Reshaping a helical minibinder against a DUF934 protein

The starting design was a minibinder of 68 residues that laid two helices against a DUF934 domain-containing protein from Pseudomonadota. All structures here were computed rather than measured, and every change in binding came from a model's assessment of a predicted interface.

Target sequence: MSVLIRDGRVVDNLWPLLPEEEGAAAPLPAAGRILLHLPRWLEESRNPQRAACGVWLQPHEDPELLVPDLPTLPVIALSFPVFTDGRAYSQARLLRQRHGFQGELRAVGDVLRDQLSAMARCGFDAFLLRADQSPEAALAALGGGPRPPWPRWP

Starting binder: SRRRERRLRRLVMRAINIIIDAMEALDDLFREVPPESRESKERIDRMIEELEKLMFEVGEIYSEEMRR

The predicted pose of the binder on its target:
Amino acid sequence: MSVLIRDGRVVDNLWPLLPEEEGAAAPLPAAGRILLHLPRWLEESRNPQRAACGVWLQPHEDPELLVPDLPTLPVIALSFPVFTDGRAYSQARLLRQRHGFQGELRAVGDVLRDQLSAMARCGFDAFLLRADQSPEAALAALGGGPRPPWPRWP
Amino acid sequence: SRRRERRLRRLVMRAINIIIDAMEALDDLFREVPPESRESKERIDRMIEELEKLMFEVGEIYSEEMRR
Repeated sequence: MSVLIRDGRVVDNLWPLLPEEEGAAAPLPAAGRILLHLPRWLEESRNPQRAACGVWLQPHEDPELLVPDLPTLPVIALSFPVFTDGRAYSQARLLRQRHGFQGELRAVGDVLRDQLSAMARCGFDAFLLRADQSPEAALAALGGGPRPPWPRWP
Repeated sequence: SRRRERRLRRLVMRAINIIIDAMEALDDLFREVPPESRESKERIDRMIEELEKLMFEVGEIYSEEMRR
């Protein structure tokens, strides 16, 4: 079972990803708290239930497409298909440093404790650990504690 | 071997952290350049893009070596 770390603590706020093969036809859950792939997120722009959802970006997808929604997005998940893929680090820096995203920025996919310090430096504050990773070792790698709010860019 | 894999992973992460250091420094520089100095800001953005490409290349080297 994958473990979610946020703000230096293990948490149970998982926000599952709506499966893509079902996404085009499946209704959004009334309770929300799910992640949508970017194409589905864009399709749901007029659905009031989208306000309770987050968005999942693949590494090739452009975070600039989310800029109009950043003030209200609760969670953005950025994916690491393999731990060595560097594109999600860039996506995170763009969202935090250039656009001042204040919501949760979550690392998903091939997330190892070895990456957590680098991820945090790039603006990630939530980490869905790969199931074979020790939560205790991961917390130690982060050094603990919540981060200050990210600056806004003019 | 597992020992080789662990050593390679450490070197890859060291390289990634150094590249992130450079990106942080360039973001700081970008923030200090006035908005009207558009050529300088564009040059900084291109340098950041090159650092992104370097991170990708480091990852590709690791993937290739793990396939041997």

The binder's first helix placed I20 against the target's A118, R121 and C122, while its D21, E24 and D27 paired with target arginines. Its second helix ran past the target's F83, T84, G86, Y89 and S90. Each trial altered the parent sequence, meaning the best design up to that point.

The first trial, I20E, put a charged side chain where the binder's isoleucine had rested against the target's A118, R121 and C122. Predicted binding was weaker. The glutamate formed salt bridges with the target's R93 and R121 and touched Y89 and C122, but it left A118, and the binder's N17 lost its hydrogen bond to R121. The new charge pairs probably could not repay the cost of tucking a carboxylate into a partly hydrophobic site.

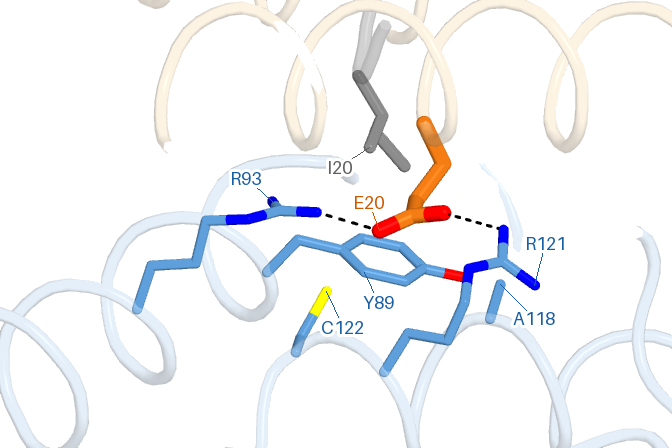
I20E beside the target's Y89, R93, A118, R121 and C122, with the old side chain gray, the new one orange and target residues blue. Here and below, any dashes link polar atoms that lie close in one sampled model; the text counts only contacts that most of the models share.

Next came I20Y with M23R, replacing that same isoleucine and a methionine that lay against the target's R93. Predicted binding became far weaker. The model could not place this variant with confidence, so there were no reliable contacts to read. A bulky ring at position 20 or a positive charge beside R93 could each have been responsible.

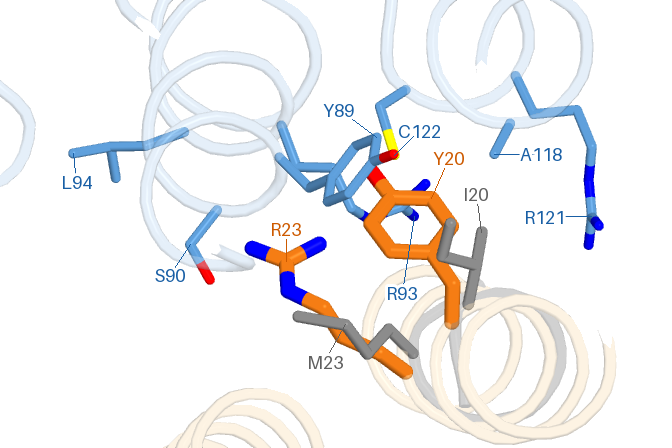
I20Y and M23R, with the variant laid onto the earlier design's pose, near the target's Y89, S90, R93, L94, A118, R121 and C122.

D21P replaced an aspartate in the first helix that formed a salt bridge with the target's R121. Predicted binding stayed about the same. The proline still touched R121, although the binder's N17 lost its hydrogen bond to that arginine and I20 traded it for the target's Y89. Proline usually strains a helix, so the tolerance was surprising, and it suggested that this salt bridge was dispensable.

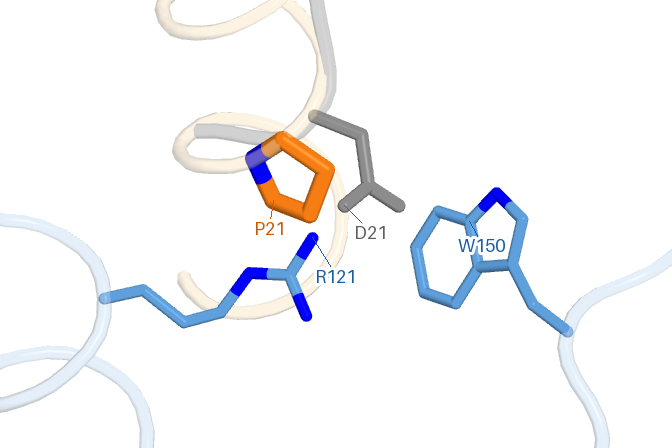
D21P with the target's R121 and W150.

The following trial paired M23D, at the methionine beside the target's R93, with M47L, at a second-helix position without steady target contact. This pair gave weaker predicted binding. D23 made a salt bridge with R93, but the binder's D27 lost its own with the target's R98, and L47 stayed out of the interface. A short, charged side chain may have covered R93 less well than methionine, though M47L could also have contributed.

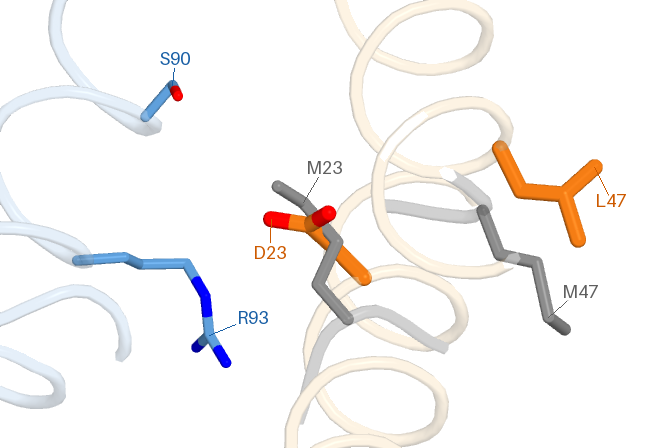
M23D and M47L, shown with the target's S90 and R93.

M23L then changed the methionine against the target's R93 on its own. Predicted binding was stronger, and the variant became the parent sequence. Leucine kept the contact, and the binder's E52 gained a salt bridge with R93, although a few contacts with the target's F83 and R98 disappeared. Arginine has a hydrocarbon stem beneath its charged tip, and leucine may have supported that stem while leaving the tip free for acidic partners. Leucine also suits helices well.

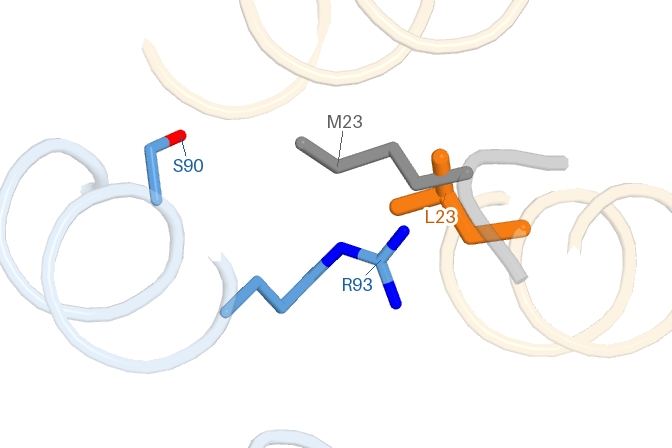
M23L next to the target's S90 and R93.

E49K and G59F were tried together on the second helix, where E49 had no steady partner and G59 only grazed the target's T84. The model predicted stronger binding, and both replacements were carried forward. F59 settled against the target's G86 and Y89, while K49 sat near the like charge of its R98. The phenylalanine seemed the likelier source of the gain, since a glycine on the target leaves room for a ring to lie close, but the pair did not separate the two effects.

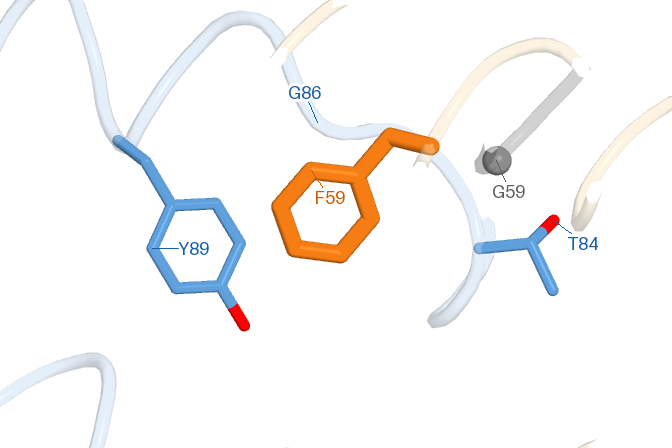
G59F with the target's T84, G86 and Y89.

I16L altered a first-helix residue that, in the new parent sequence, just brushed the target's A118. There was little change in predicted binding. Leucine reached both Y89 and A118 on the target, yet the fuller contact brought no clear benefit, and isoleucine was kept.

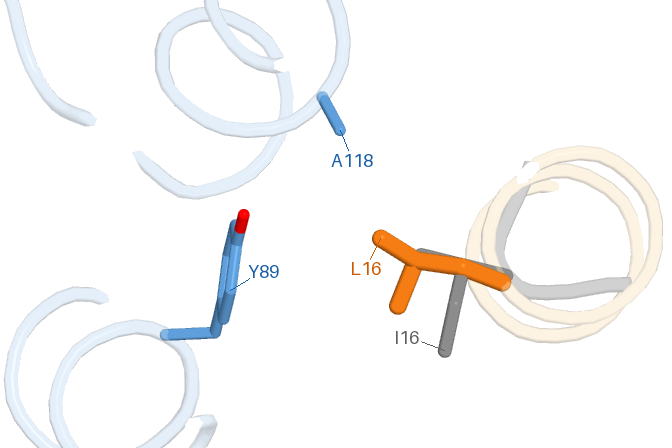
I16L beside the target's Y89 and A118.

Y62Q removed the binder ring that rested on the target's F83 and T84. Predicted binding weakened. Glutamine made only glancing contact with the target's V82 and T84, and the binder's F59 came away from G86 and Y89. Despite some new contacts on the first helix, this suggested that the tyrosine both covered its own patch and helped seat the neighboring phenylalanine.

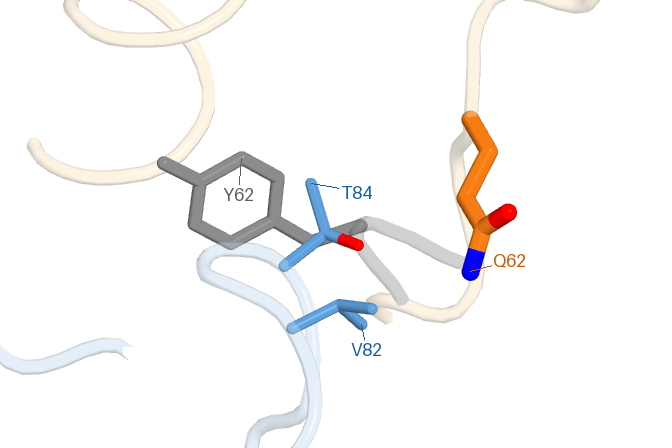
Y62Q near the target's V82 and T84, with the old binder laid onto the new pose.

Another trial combined D21E, lengthening the acid paired with the target's R121, and K49E, reverting the lysine near its R98. Predicted binding was essentially unchanged, so neither was kept. E21 preserved the salt bridge, and E49 again had no steady partner. Undoing the lysine at no evident cost supported the idea that F59 had supplied the earlier gain, although D21E kept this from being a clean test.

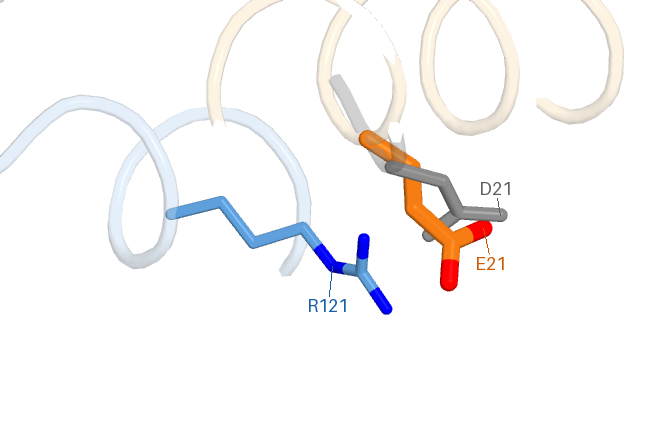
D21E with the target's R121.

F30Y and F59I changed two binder phenylalanines, the first lying against the target's W153 and P154 and the second against its G86 and Y89. The result was much weaker predicted binding. The binder shifted, with Y30 now meeting the target's R98 and I59 keeping Y89 but losing G86. Isoleucine branches close to the backbone and may have been a poor substitute for a flat ring, while the added hydroxyl at position 30 could also have disturbed the fit.

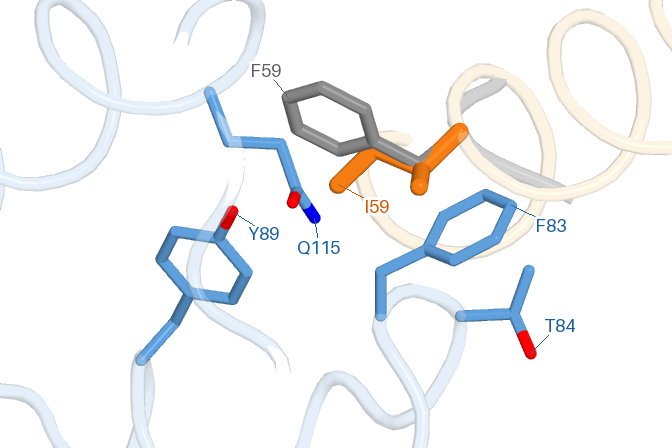
F59I with the target's F83, T84, Y89 and Q115, and the old binder laid onto the new pose.

F56M replaced a second-helix ring that leaned on the target's R87. Predicted binding held roughly level, and the parent sequence stayed. Methionine touched both G86 and R87 on the target, and the binder's E52 regained a hydrogen bond to S90. Position 56 apparently did not need an aromatic side chain.

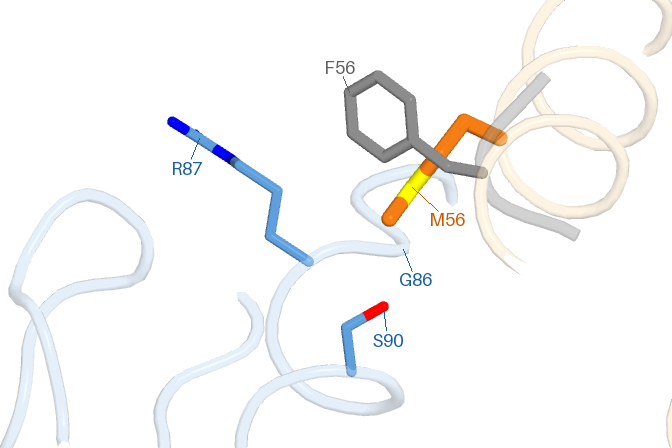
F56M beside the target's G86, R87 and S90.

R9K was then combined with Y62R. The binder's R9 had formed a salt bridge with the target's D114, and Y62 had covered its F83 and T84. Binding was predicted to be weaker. K9 touched F83 instead of pairing with D114, and R62 hydrogen bonded to T84 without reproducing the ring's packing. Either loss could have mattered, but the result agreed with Y62Q in suggesting that a polar side chain served position 62 poorly.

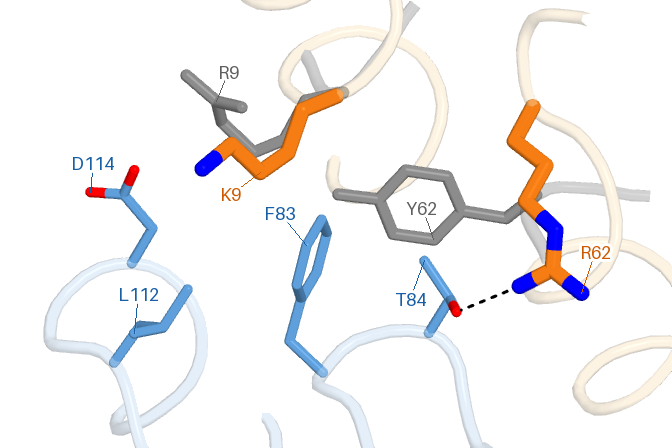
R9K and Y62R with the target's F83, T84, L112 and D114.

R31T and E52P replaced an arginine that hydrogen bonded to the target's Q97 and touched P151, and a glutamate paired with its R93. Predicted binding was far weaker. The binder moved on the target, T31 found no steady partner, and P52 only skimmed the target's S90 and R93. Proline was a plausible culprit, since it removed a salt bridge and could have distorted the second helix, though it was not tested alone.

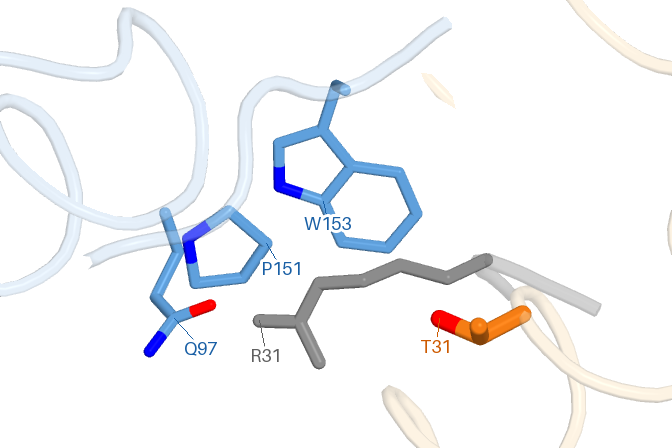
R31T with the target's Q97, P151 and W153.

R31L, by itself, removed the same arginine from the target's Q97 and P151. This left predicted binding about where it was, and the replacement was not kept. Leucine made just a faint contact with the target's P154. The arginine's contacts therefore seemed expendable, which pointed further toward E52P in the preceding trial.

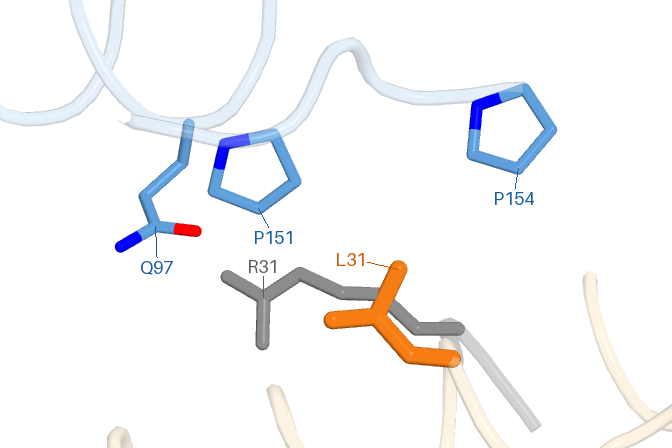
R31L near the target's Q97, P151 and P154.

I20Y returned alongside D27S. The binder's I20 had sat against the target's A118, R121 and C122, while D27 had paired with R93 and touched Q97. The prediction was for much weaker binding. Tyrosine kept those neighbors and reached R93, and serine offered hydrogen bonds to R93 and Q97 in place of the salt bridge. The binder's D45 also lost its salt bridge with the target's R98. Crowding at position 20 would fit both tyrosine variants, but each carried another replacement that might explain the loss.

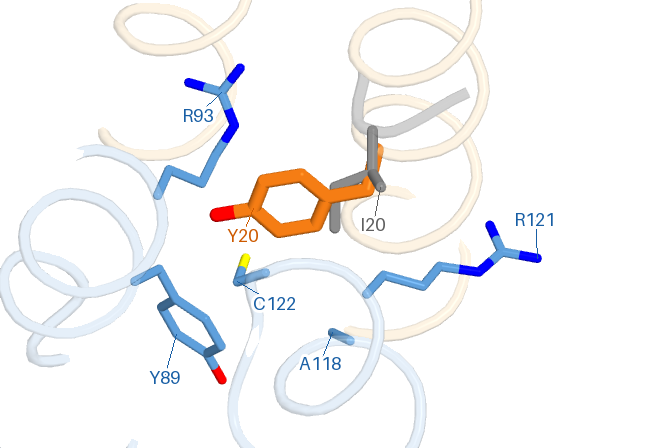
I20Y among the target's Y89, R93, A118, R121 and C122.

F30L and F56D exchanged the binder rings that rested on the target's W153 and P154 and on its R87, respectively. Predicted binding grew stronger, and both entered the parent sequence. L30 retained the contact with W153, while D56 hydrogen bonded to the target's S90. An acid may have suited this polar, arginine-rich surface better than a ring, though leucine could equally have improved the fit at W153.

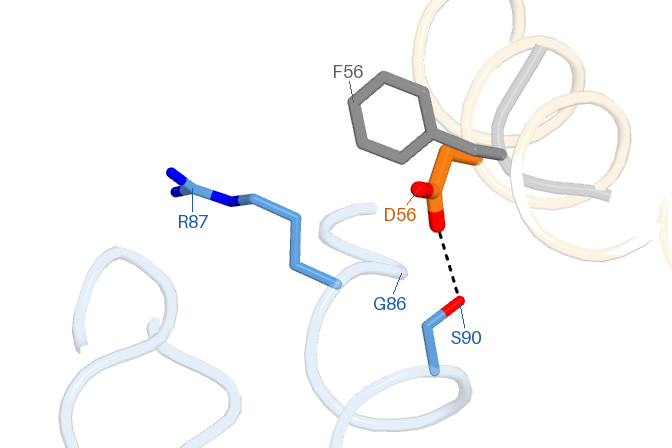
F56D with the target's G86, R87 and S90.

That variant was the best overall, carrying M23L, F30L, E49K, F56D and G59F. Its predicted binding was far stronger than that of the starting design, and its interface was modelled with confidence.

Final binder: SRRRERRLRRLVMRAINIIIDALEALDDLLREVPPESRESKERIDRMIKELEKLMDEVFEIYSEEMRR

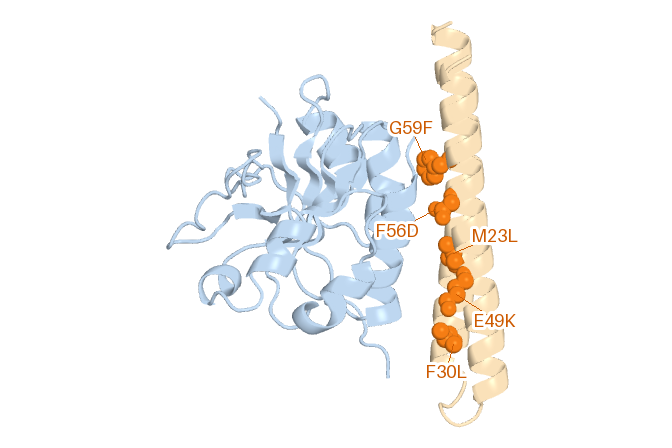
The final complex, with the target pale blue, the binder pale orange and the side chains that differ from the start as orange spheres.

For this target, the predictions favored hydrophobic side chains of moderate size on the binder's first helix: isoleucine at 20 against the target's A118, R121 and C122, leucine at 23 against R93, and leucine at 30 against W153. On the second helix they favored rings at 59 and 62, covering the target's F83, T84, G86 and Y89. Around these, the best design paired the binder's E24 with the target's R121, D27 and E52 with R93, D45 with R98, and R9 with D114, while D56 hydrogen bonded to S90. Few of these polar contacts were tested in isolation, and binder positions 16, 21 and 31 tolerated change.

The predictions argued against glutamate at binder position 20 and against giving up the ring at 62. Less certainly, because the evidence came from paired replacements, they also disfavored tyrosine at 20 or 30, a charge at 23, isoleucine at 59, proline at 52, and the loss of R9 or D27. Overall, they favored acids placed around well-fitted hydrophobic contacts over new salt bridges made at the expense of those contacts.